User: My target is an ASCH domain-containing protein from Pediococcus: MTTPAEKMWHDFTTKNKIEGKTYQTRWFGPQDQPDEINRLNALILSGKKRSTSKPLAYYSAEQEAVPQVGDYFILLNGDMKPIAIIQTVVSELVPFLRISGEHAYNEGEGDLSIEDWRARSLAKFTKLMQKYDTQFTEDKPVVSEVFEVVYSEK

The starting design is a nanobody: QVKLQQSGGGLVQPGGSLRLSCAASESISNDYVMGWYRQAPGNQRELVATIVLGRYTVYADSVKGRFTISRDNAKNTVYLQMNNLEPGDTAVYYCNLGHIYTRSPEYNYWGQGTQVTVSS

Backbone model:
């Protein structure tokens, strides 16, 4: 075991007798904003944040794989150090207009309403897609993901 | 094993048009993203356009309003229509087929490349 993430994965898989699986590292929030990453992690570890979303177009443009049910991710903090393992339990393509109030509540931010989620997310997705000459609009598909914390060191 | 065969390209004057084609050797499921990338000498390969689920497109800012990606499912072919070409569009163009759910090399295919040259 040569990295902290590899050690965490080994400990997790050994304890839970998991074989033939792999992980990727992941963080939420901008990499240059470690306090925001840590804030979102606190929401995840407390159970307030159990979902996330991004435009499908983002994954295609970045050549980034859309999470599938059963995928494991080692969650990184603002210093890029592992703090937990999450597992994707729902992954769906949903038009922005049809994102549910339950998804919005489980994103864990703002006043938790669908109205607040739509305002925040429309702005966020518009900014996220700005480096591509592709306007994000409310009829576009979004990857709606639900995950669970399956390991943490507290 | 999918193989991608590119055609089109060539020399064109500024303001001209070209259409690039990329034919897949077999039917391609909706679980794949199809795209075009380009690389000029001395530069990194860069995104030009992608199409996912047969209709959701992304374009690089540099080609806005001039290029159109499209797909013909009956022919297993993706196209790049390039209009109002500029000298800065000069590059080798590559088509790509990548799986939505994995970036493993066995699910990520590249065409052989075709040269586009726009000279004044």
């Amino acid at each position: 075991m040569t990295t902290p993430a590899e050690k965490m994965w080994h400990d997790f898989t050994t304890k839970n007798k998991i074989e033939g699986k792999t992980y990727q590292t992941r963080w939420f929030g901008p990499q240059d904003q470690p306090d925001e990453i840590n804030r979102l992690n606190a929401l995840i570890l407390s159970g307030k944040k159990r979902s996330t979303s991004k435009p499908l177009a983002y994954y295609s443009a970045e050549q980034e794989a859309v999470p599938q049910v059963g995928d494991y991710f080692i969650l990184l903090n603002g210093d890029m150090k592992p703090i937990a393992i999450i597992q994707t339990v729902v992954s769906e393509l949903v038009p922005f207009l049809r994102i549910s109030g339950e998804h919005a509540y489980n994103e864990g931010e703002g006043d938790l309403s669908i109205e607040d989620w739509r305002a925040r997310s429309l702005a966020k997705f518009t900014k996220l897609m700005q480096k591509y000459d592709t306007q994000f609009t409310e009829d576009k598909p979004v990857v709606s993901e639900v995950f669970e914390v399956v390991y943490s060191e507290k | 094993q999918v193989k991608l065969q590119q055609s089109g390209g060539g020399l064109v004057q500024p303001g001209g048009s070209l259409r690039l084609s990329c034919a897949a050797s077999e039917s391609i499921s909706n679980d794949y993203v199809m795209g075009w990338y380009r690389q000029a000498p001395g530069n990194q390969r860069e995104l030009v356009a992608t199409i996912v689920l047969g209709r959701y497109t992304v374009y690089a800012d540099s080609v806005k309003g001039r290029f159109t990606i499209s797909r013909d499912n009956a022919k297993n072919t993706v196209y790049l229509q390039m209009n109002n070409l500029e000298p800065g569009d000069t590059a080798v163009y590559y088509c790509n087929l990548g799986h939505i759910y994995t970036r493993s090399p066995e699910y990520n295919y590249w065409g052989q490349g075709t040269q586009v040259t726009v000279s004044s």

How does it sit?

Advisor: None of these binders has been made or tested; structures and outcomes alike are computed. Numbering runs sequentially along each chain, without an antibody scheme.

The binder's Val33, Leu47 and CDR2 cover a helical stretch of the target from Leu56 to Ala61, where binder Thr50 hydrogen-bonds to target Ser60. In the following target loop, Gln63 forms hydrogen bonds with binder Tyr37 and Asn96 and, through its backbone, with binder Arg103. In CDR3, Ile100 pairs backbone to backbone with target Val66, while Tyr101 rests against target Val66 and Gln68. This design is our template until a trial improves on it.

User: Does L53F/R103W give better affinity than the template has?

Advisor: No, predicted affinity is poorer. Binder Leu53 touches target Leu56 and Arg103 bonds to target Gln63, but the variant sits differently: Phe53 meets target Ala123, Thr126 and Lys127, and Trp103 meets target Glu109, Gly110, Asp116 and Arg120. The larger rings may suit the original site less well.

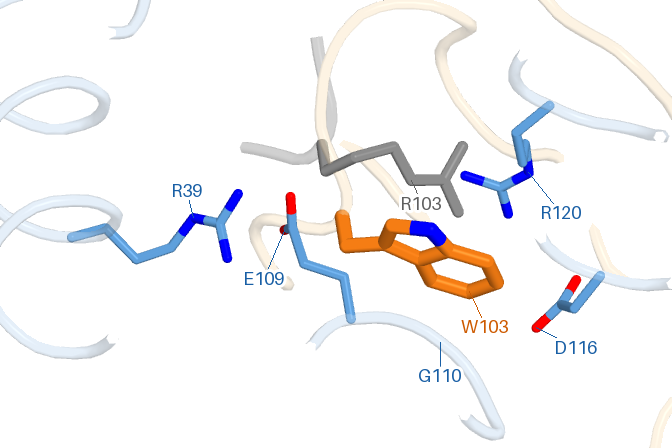
R103W in the new pose near target Glu109, Asp116 and Arg120, with the overlaid old side chain gray, the new one orange and target residues blue. Each close-up shows one of several predicted models, with close polar atoms joined by dashes; only those that persist from model to model count as bonds in the text.

User: I'm tempted to drop T50S/R103T. Would I miss a better binder?

Advisor: No, drop it; predicted binding declines sharply, and no reliable pose emerges. Serine keeps the hydroxyl that binder Thr50 offers target Ser60 but loses a methyl, while threonine probably cannot match Arg103's reach to the backbone of target Gln63.

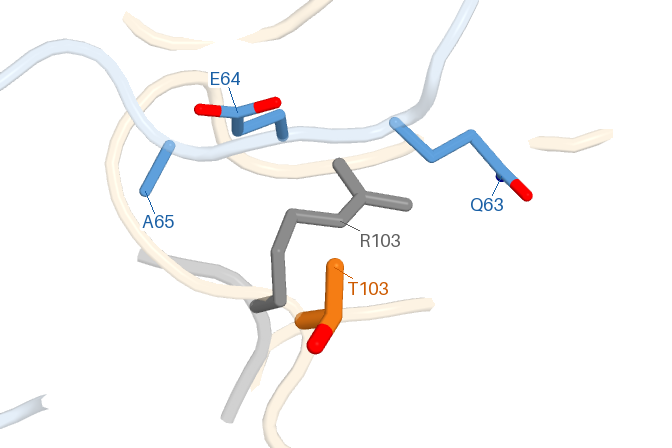
R103T, overlaid on the template pose, near target Gln63, Glu64 and Ala65.

User: Would T50L/T57S bind less well than the template?

Advisor: Yes, far less well in the prediction, which cannot place it with confidence. Leucine has no hydroxyl to keep binder Thr50's bond to target Ser60. Binder Thr57 only grazes target Thr134, though its replacement could also contribute.

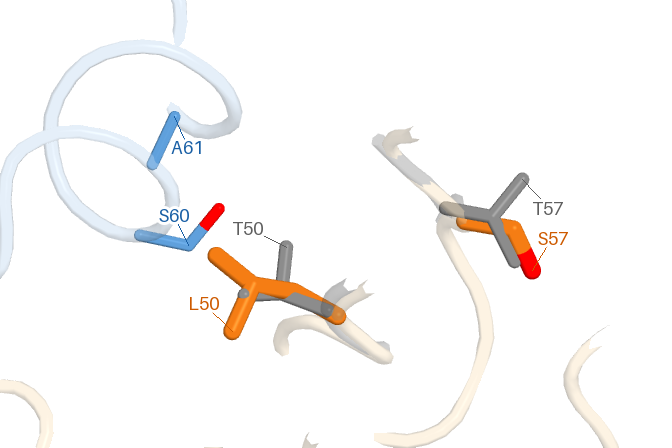
T50L/T57S, overlaid on the template pose, beside target Ser60 and Ala61.

User: If V33F/I100R/Y101F/R103H were made, would it lose grip?

Advisor: No, its predicted grip would tighten, and it becomes the template. The pose shifts. Where Val33 touches target Ser60, the larger Phe33 also reaches target Tyr59. Arg100 keeps the backbone bond to target Val66, and Phe101 still lies against target Val66 and Gln68 without a hydroxyl. His103 trades arginine's bond to target Gln63 for one to target Asp71, and contacts target Gln24 and Ala65.

Elsewhere, binder Tyr37 gains hydrogen bonds to the backbone of target Ser60 and Ala61, and binder Tyr56 reaches target Leu93. A closer overall fit may explain the gain, but no single replacement can take the credit.

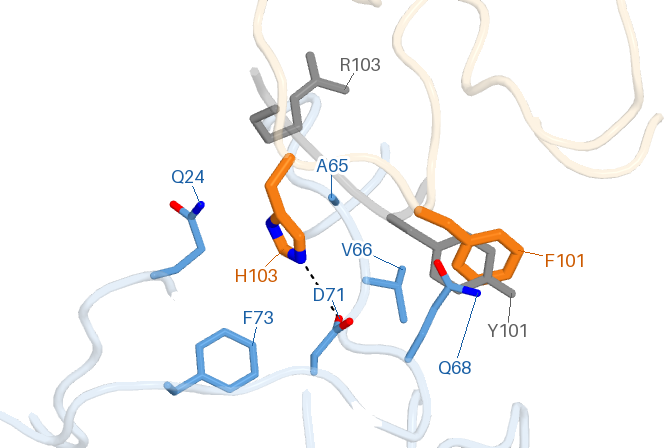
R103H and Y101F, with the old binder overlaid on the new pose, near target Gln24, Val66, Gln68 and Asp71.

User: Does Y59K/N96S/R100V/T102M improve affinity over this new template?

Advisor: No, predicted affinity is far poorer, with no dependable pose. Serine may be too short to keep binder Asn96's bond to target Gln63. Binder Tyr59 and Arg100 make backbone bonds with target Thr134 and Val66, and binder Thr102 skims target Ala65, so their part is harder to read.

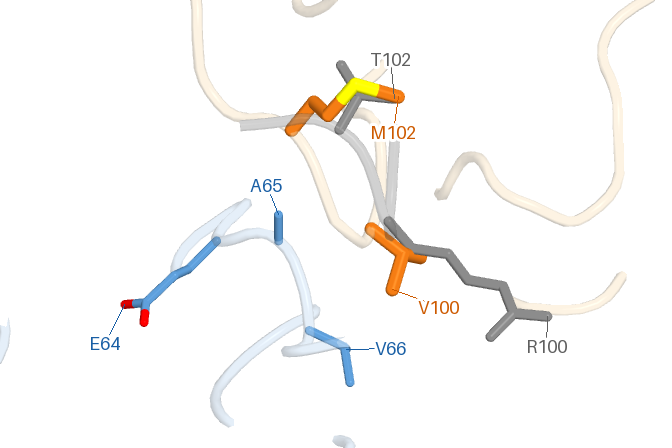
R100V and T102M, overlaid on the template pose, near target Glu64, Ala65 and Val66.

User: Would leaving out F33W/T50G/Y56M/R100Y mean missing a better binder?

Advisor: No, expected binding falls steeply, and the placement is uncertain. Glycine removes binder Thr50's bond to target Ser60, and methionine replaces the ring lying against target Leu56, Leu93 and Pro141. Trp33 may crowd the target helix, and Tyr100 could disturb the pairing with target Val66.

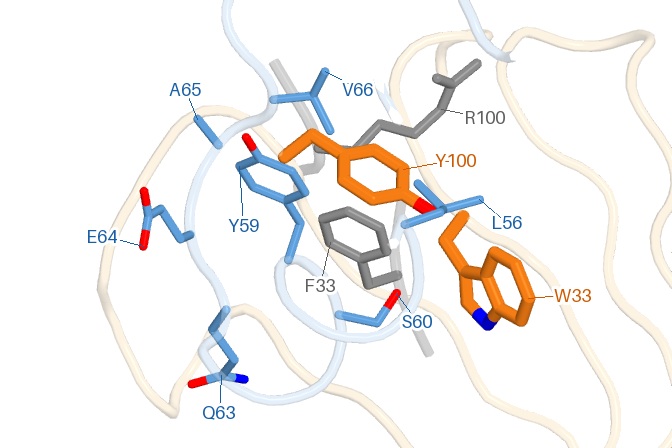
F33W and R100Y near target Tyr59, Ser60 and Val66.

User: Would F33D/L53G/V58L/Y59M bind less well?

Advisor: Yes, it is predicted to bind much less well, without a settled pose. Aspartate puts a charge where binder Phe33 covers target Tyr59 and Ser60, probably a costly burial. The other replacements alter a faint contact with target Leu93 and the stretch facing target Ala57 and Thr134.

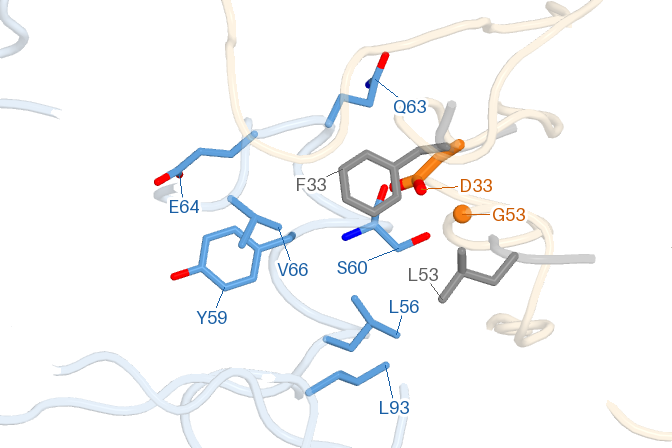
F33D and L53G, overlaid on the template pose, near target Tyr59, Ser60 and Leu93.

User: Would R100M/F101Q lose grip on the target?

Advisor: Yes, its modelled grip would loosen greatly, leaving no trustworthy pose. Flexible, polar glutamine probably covers target Val66 and Gln68 less well than binder Phe101 does. Methionine could in principle keep Arg100's backbone bond to target Val66, but it removes a charge.

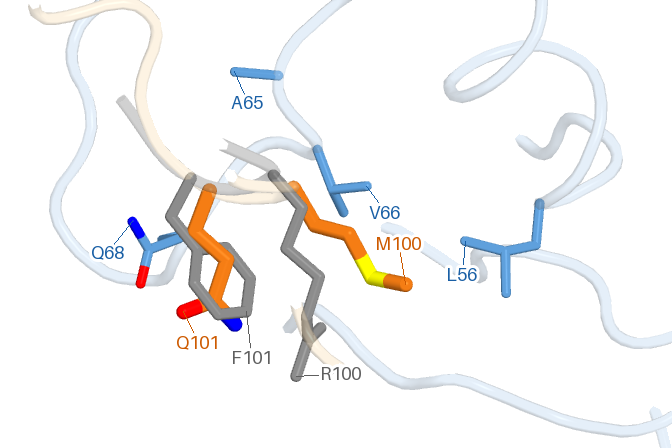
F101Q and R100M near target Ala65, Val66 and Gln68.

User: Does F101Y/H103R give better affinity?

Advisor: No, predicted affinity is poorer with these starting residues restored. Tyr101 keeps the contacts with target Val66 and Gln68, but Arg103 returns to the backbone of target Gln63, giving up histidine's contacts with target Gln24, Ala65 and Asp71. Although binder Phe33 gains target Leu56, the bonds from binder Tyr37 to target Ala61 and binder Tyr59 to target Thr134 disappear. Phe101 and His103, as a pair, seem to seat the binder better.

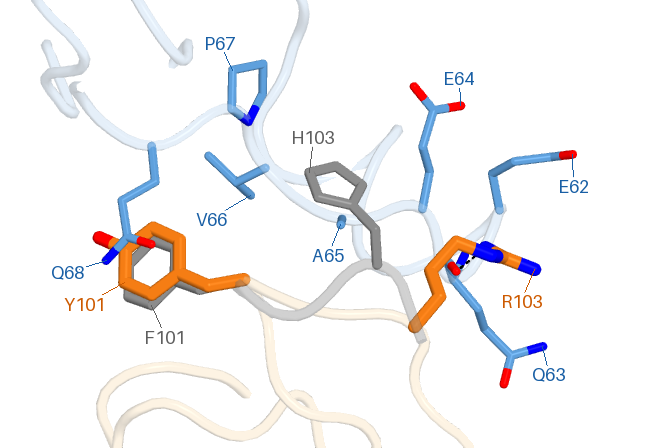
H103R and F101Y along the target loop from Glu62 to Gln68.

User: I'm inclined to skip F33A/N108Y. Would I miss an improvement?

Advisor: No, computed binding drops heavily, and no clear pose remains. Alanine probably leaves a gap where binder Phe33 meets target Tyr59 and Ser60. Tyrosine also adds bulk where binder Asn108 just brushes target Gln63.

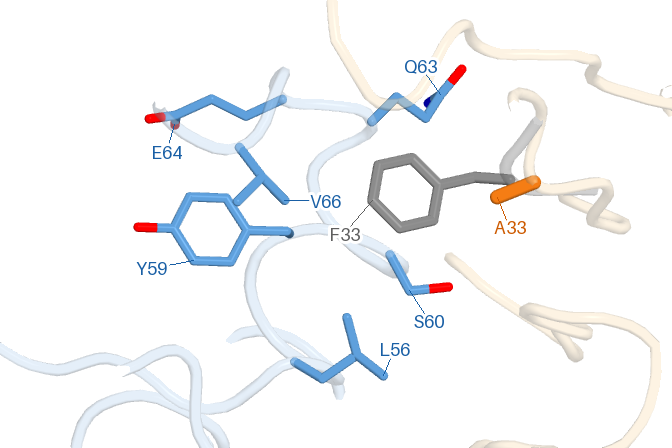
F33A, overlaid on the template pose, facing target Tyr59 and Ser60.

User: Would Y56F/N96S/R100S/F101Y bind less well?

Advisor: Yes, far less well by prediction, with its position unresolved. Binder Asn96 is again shortened, endangering its bond to target Gln63. The ring beside target Leu93 loses a hydroxyl, the ring beside target Gln68 gains one, and Ser100 may loosen the backbone paired with target Val66. These effects cannot be separated.

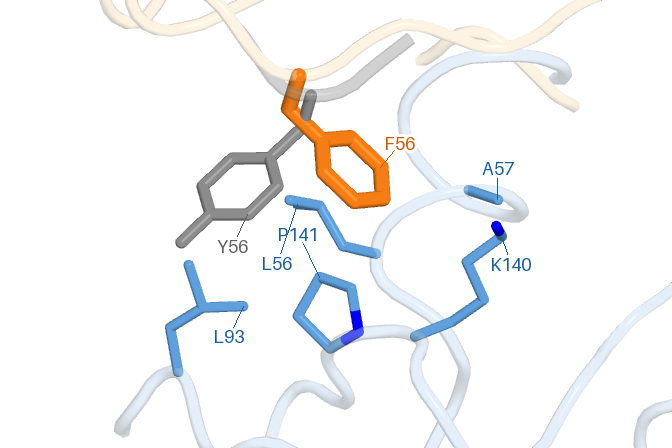
Y56F, overlaid on the template pose, near target Leu56, Leu93 and Pro141.

User: If T50N/R100I were made, would its grip weaken?

Advisor: Yes, its predicted grip would weaken severely, with no convincing pose. Asparagine is polar, but may lack the geometry of binder Thr50's bond to target Ser60. Isoleucine at binder position 100 pairs with target Val66 in the starting design, which points toward Asn50 without isolating it.

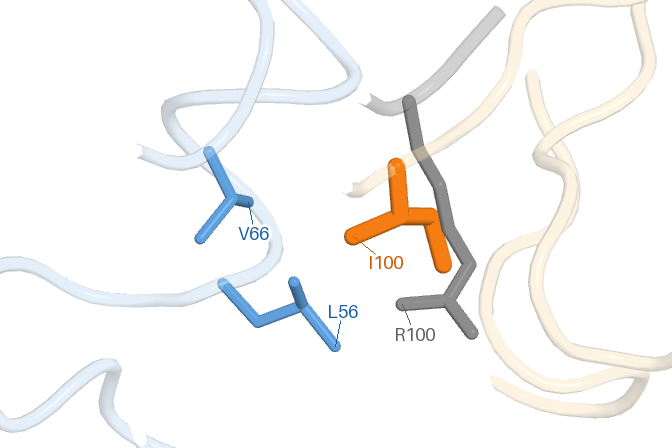
R100I near target Leu56 and Val66.

User: Does I51F/V52I improve on the template's affinity?

Advisor: No, expected affinity is much poorer, and the binder cannot be placed reliably. Binder Ile51 hardly reaches target Ser60, while Val52 rests against target Leu56. Enlarging both may distort CDR2 or crowd the helix, though the contacts alone do not explain so large a loss.

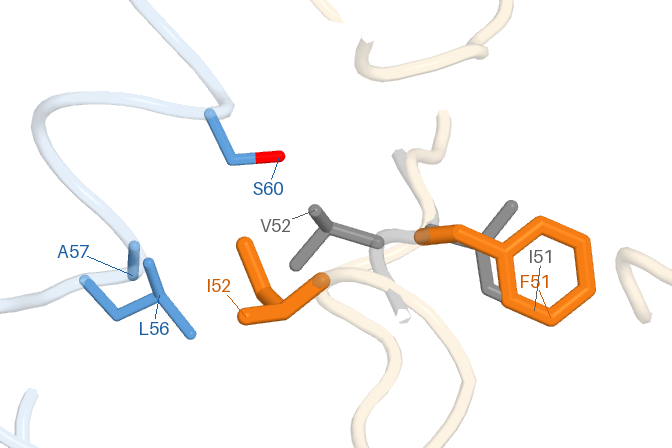
V52I and I51F, overlaid on the template pose, beside target Leu56, Ala57 and Ser60.

User: Would dropping F33K/F101I cost me a better binder?

Advisor: No, predicted binding declines sharply, with no firm pose. Charged lysine replaces the ring against target Tyr59 and Ser60, and branched isoleucine replaces the ring against target Val66 and Gln68. Either patch may prefer a broad, flat partner.

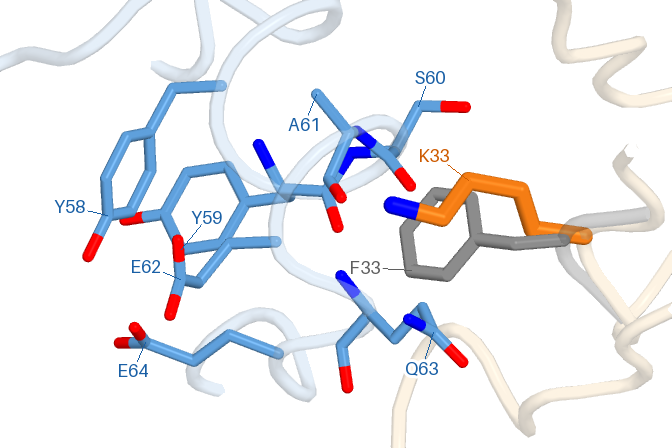
F33K, overlaid on the template pose, near target Tyr59, Ser60 and Gln63.

User: Would F33M/H99N/F101Y/H103R bind less well?

Advisor: Yes, modelled binding is far weaker, and the pose is in doubt. This repeats the unfavorable F101Y/H103R pair, removes binder Phe33's ring from the target helix, and changes binder His99, which lightly touches target Ala65. The added replacements appear to deepen the loss.

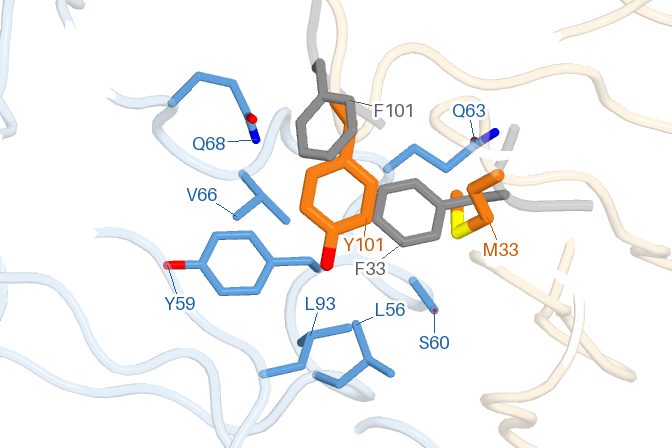
F33M and F101Y near target Tyr59, Ser60, Val66 and Gln68.

User: Would L53M/N96D/F101Y/T102F lose grip?

Advisor: Yes, its computed grip would loosen greatly, with no credible placement. Aspartate turns binder Asn96 into a charged group that cannot donate a hydrogen bond to target Gln63. Tyr101 adds a hydroxyl near target Gln68, while Met53 and Phe102 alter marginal contacts with target Leu93 and Ala65. Any of these could contribute.

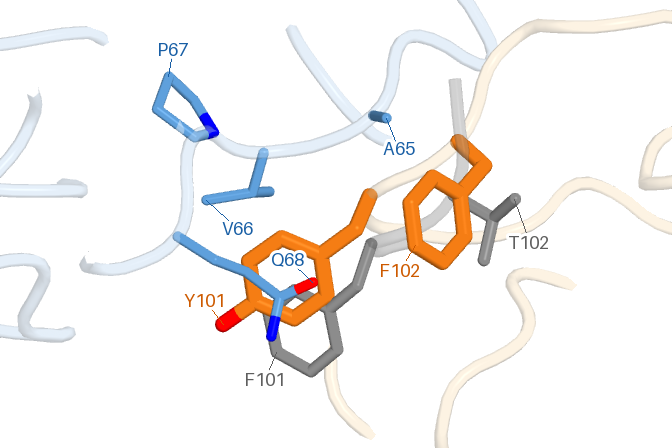
F101Y and T102F, overlaid on the template pose, along target Ala65 to Gln68.

User: Does G98A/T102S give better affinity than the template?

Advisor: Yes, predicted affinity is better, and this becomes the template. Binder Gly98 has no steady target contact, whereas Ala98 rests against target Gln63. Ser102, like threonine before it, only grazes target Ala65. Alanine's methyl may fill a small space or stiffen CDR3, though this trial does not isolate it. Binder His103 loses its bond to target Asp71, so that bond appears dispensable.

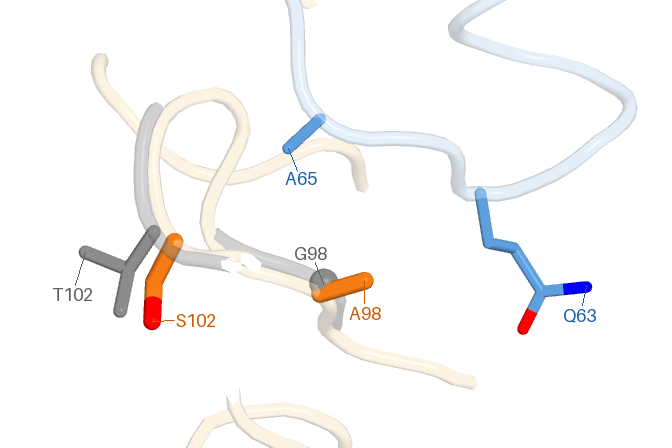
T102S and G98A beside target Gln63 and Ala65.

User: I'm tempted to drop Y59K/F101L. Would I miss a better binder?

Advisor: No, drop it; predicted binding declines steeply. Leu101 touches target Gln68 but loses phenylalanine's contact with target Val66. Binder Lys59 keeps the backbone bond to target Thr134 and adds one to target Asp133. Binder Leu47, Val52 and Leu53 gain contacts, but Tyr37 loses its bonds to the backbone of target Ser60 and Ala61, and Tyr56 leaves target Leu56. The gains apparently cannot offset those losses.

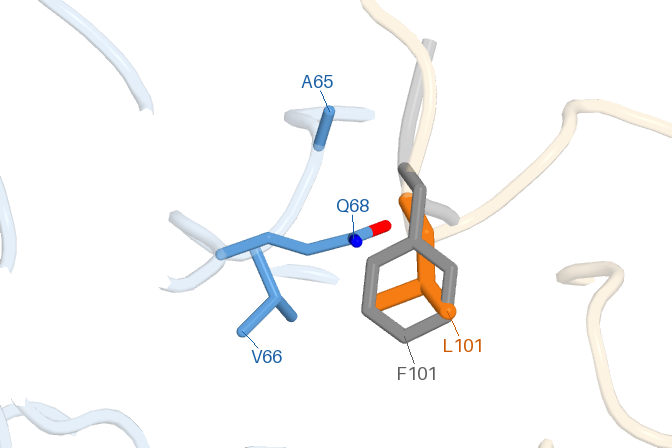
F101L beside target Ala65, Val66 and Gln68.

User: Which design is best overall?

Advisor: The one carrying V33F/G98A/I100R/Y101F/T102S/R103H. It is predicted to bind far better than the start, with a confidently modelled interface.

Its sequence is: QVKLQQSGGGLVQPGGSLRLSCAASESISNDYFMGWYRQAPGNQRELVATIVLGRYTVYADSVKGRFTISRDNAKNTVYLQMNNLEPGDTAVYYCNLAHRFSHSPEYNYWGQGTQVTVSS

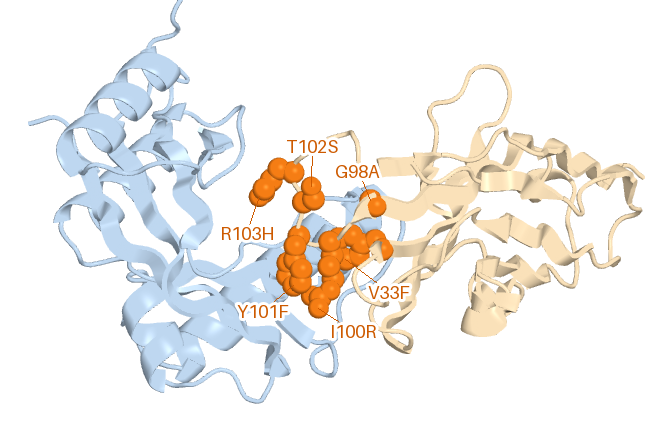
The final complex, with the target pale blue, the binder pale orange and side chains that differ from the start as orange spheres.

User: What does this target want from a binder?

Advisor: On the target helix, the predictions favor a phenyl ring at binder position 33 against target Tyr59 and Ser60, and threonine at 50 to hydrogen-bond with that serine. Binder Val52 and Val58 supply compact nonpolar surfaces, and Tyr56 spans target Leu56, Leu93 and Pro141. Binder Tyr37 bonds to the helix backbone, while binder residues 59 to 62 hold target Asp133 and Thr134, largely through backbone bonds.

Around target Gln63, they favor the binder's neutral amide Asn96, small Ala98 and aromatic Tyr37 and Trp110. Further along, they favor binder Arg100's backbone paired with target Val66, Phe101 over target Val66 and Gln68, and compact His103 against target Gln24, Ala65 and Phe73.

They disfavor variants that put a charged or tiny residue at binder position 33, remove the ring at 101, replace Thr50 or Asn96, or enlarge 51 and 52 together. Because every trial combines replacements, these preferences are inferences, best supported as a set.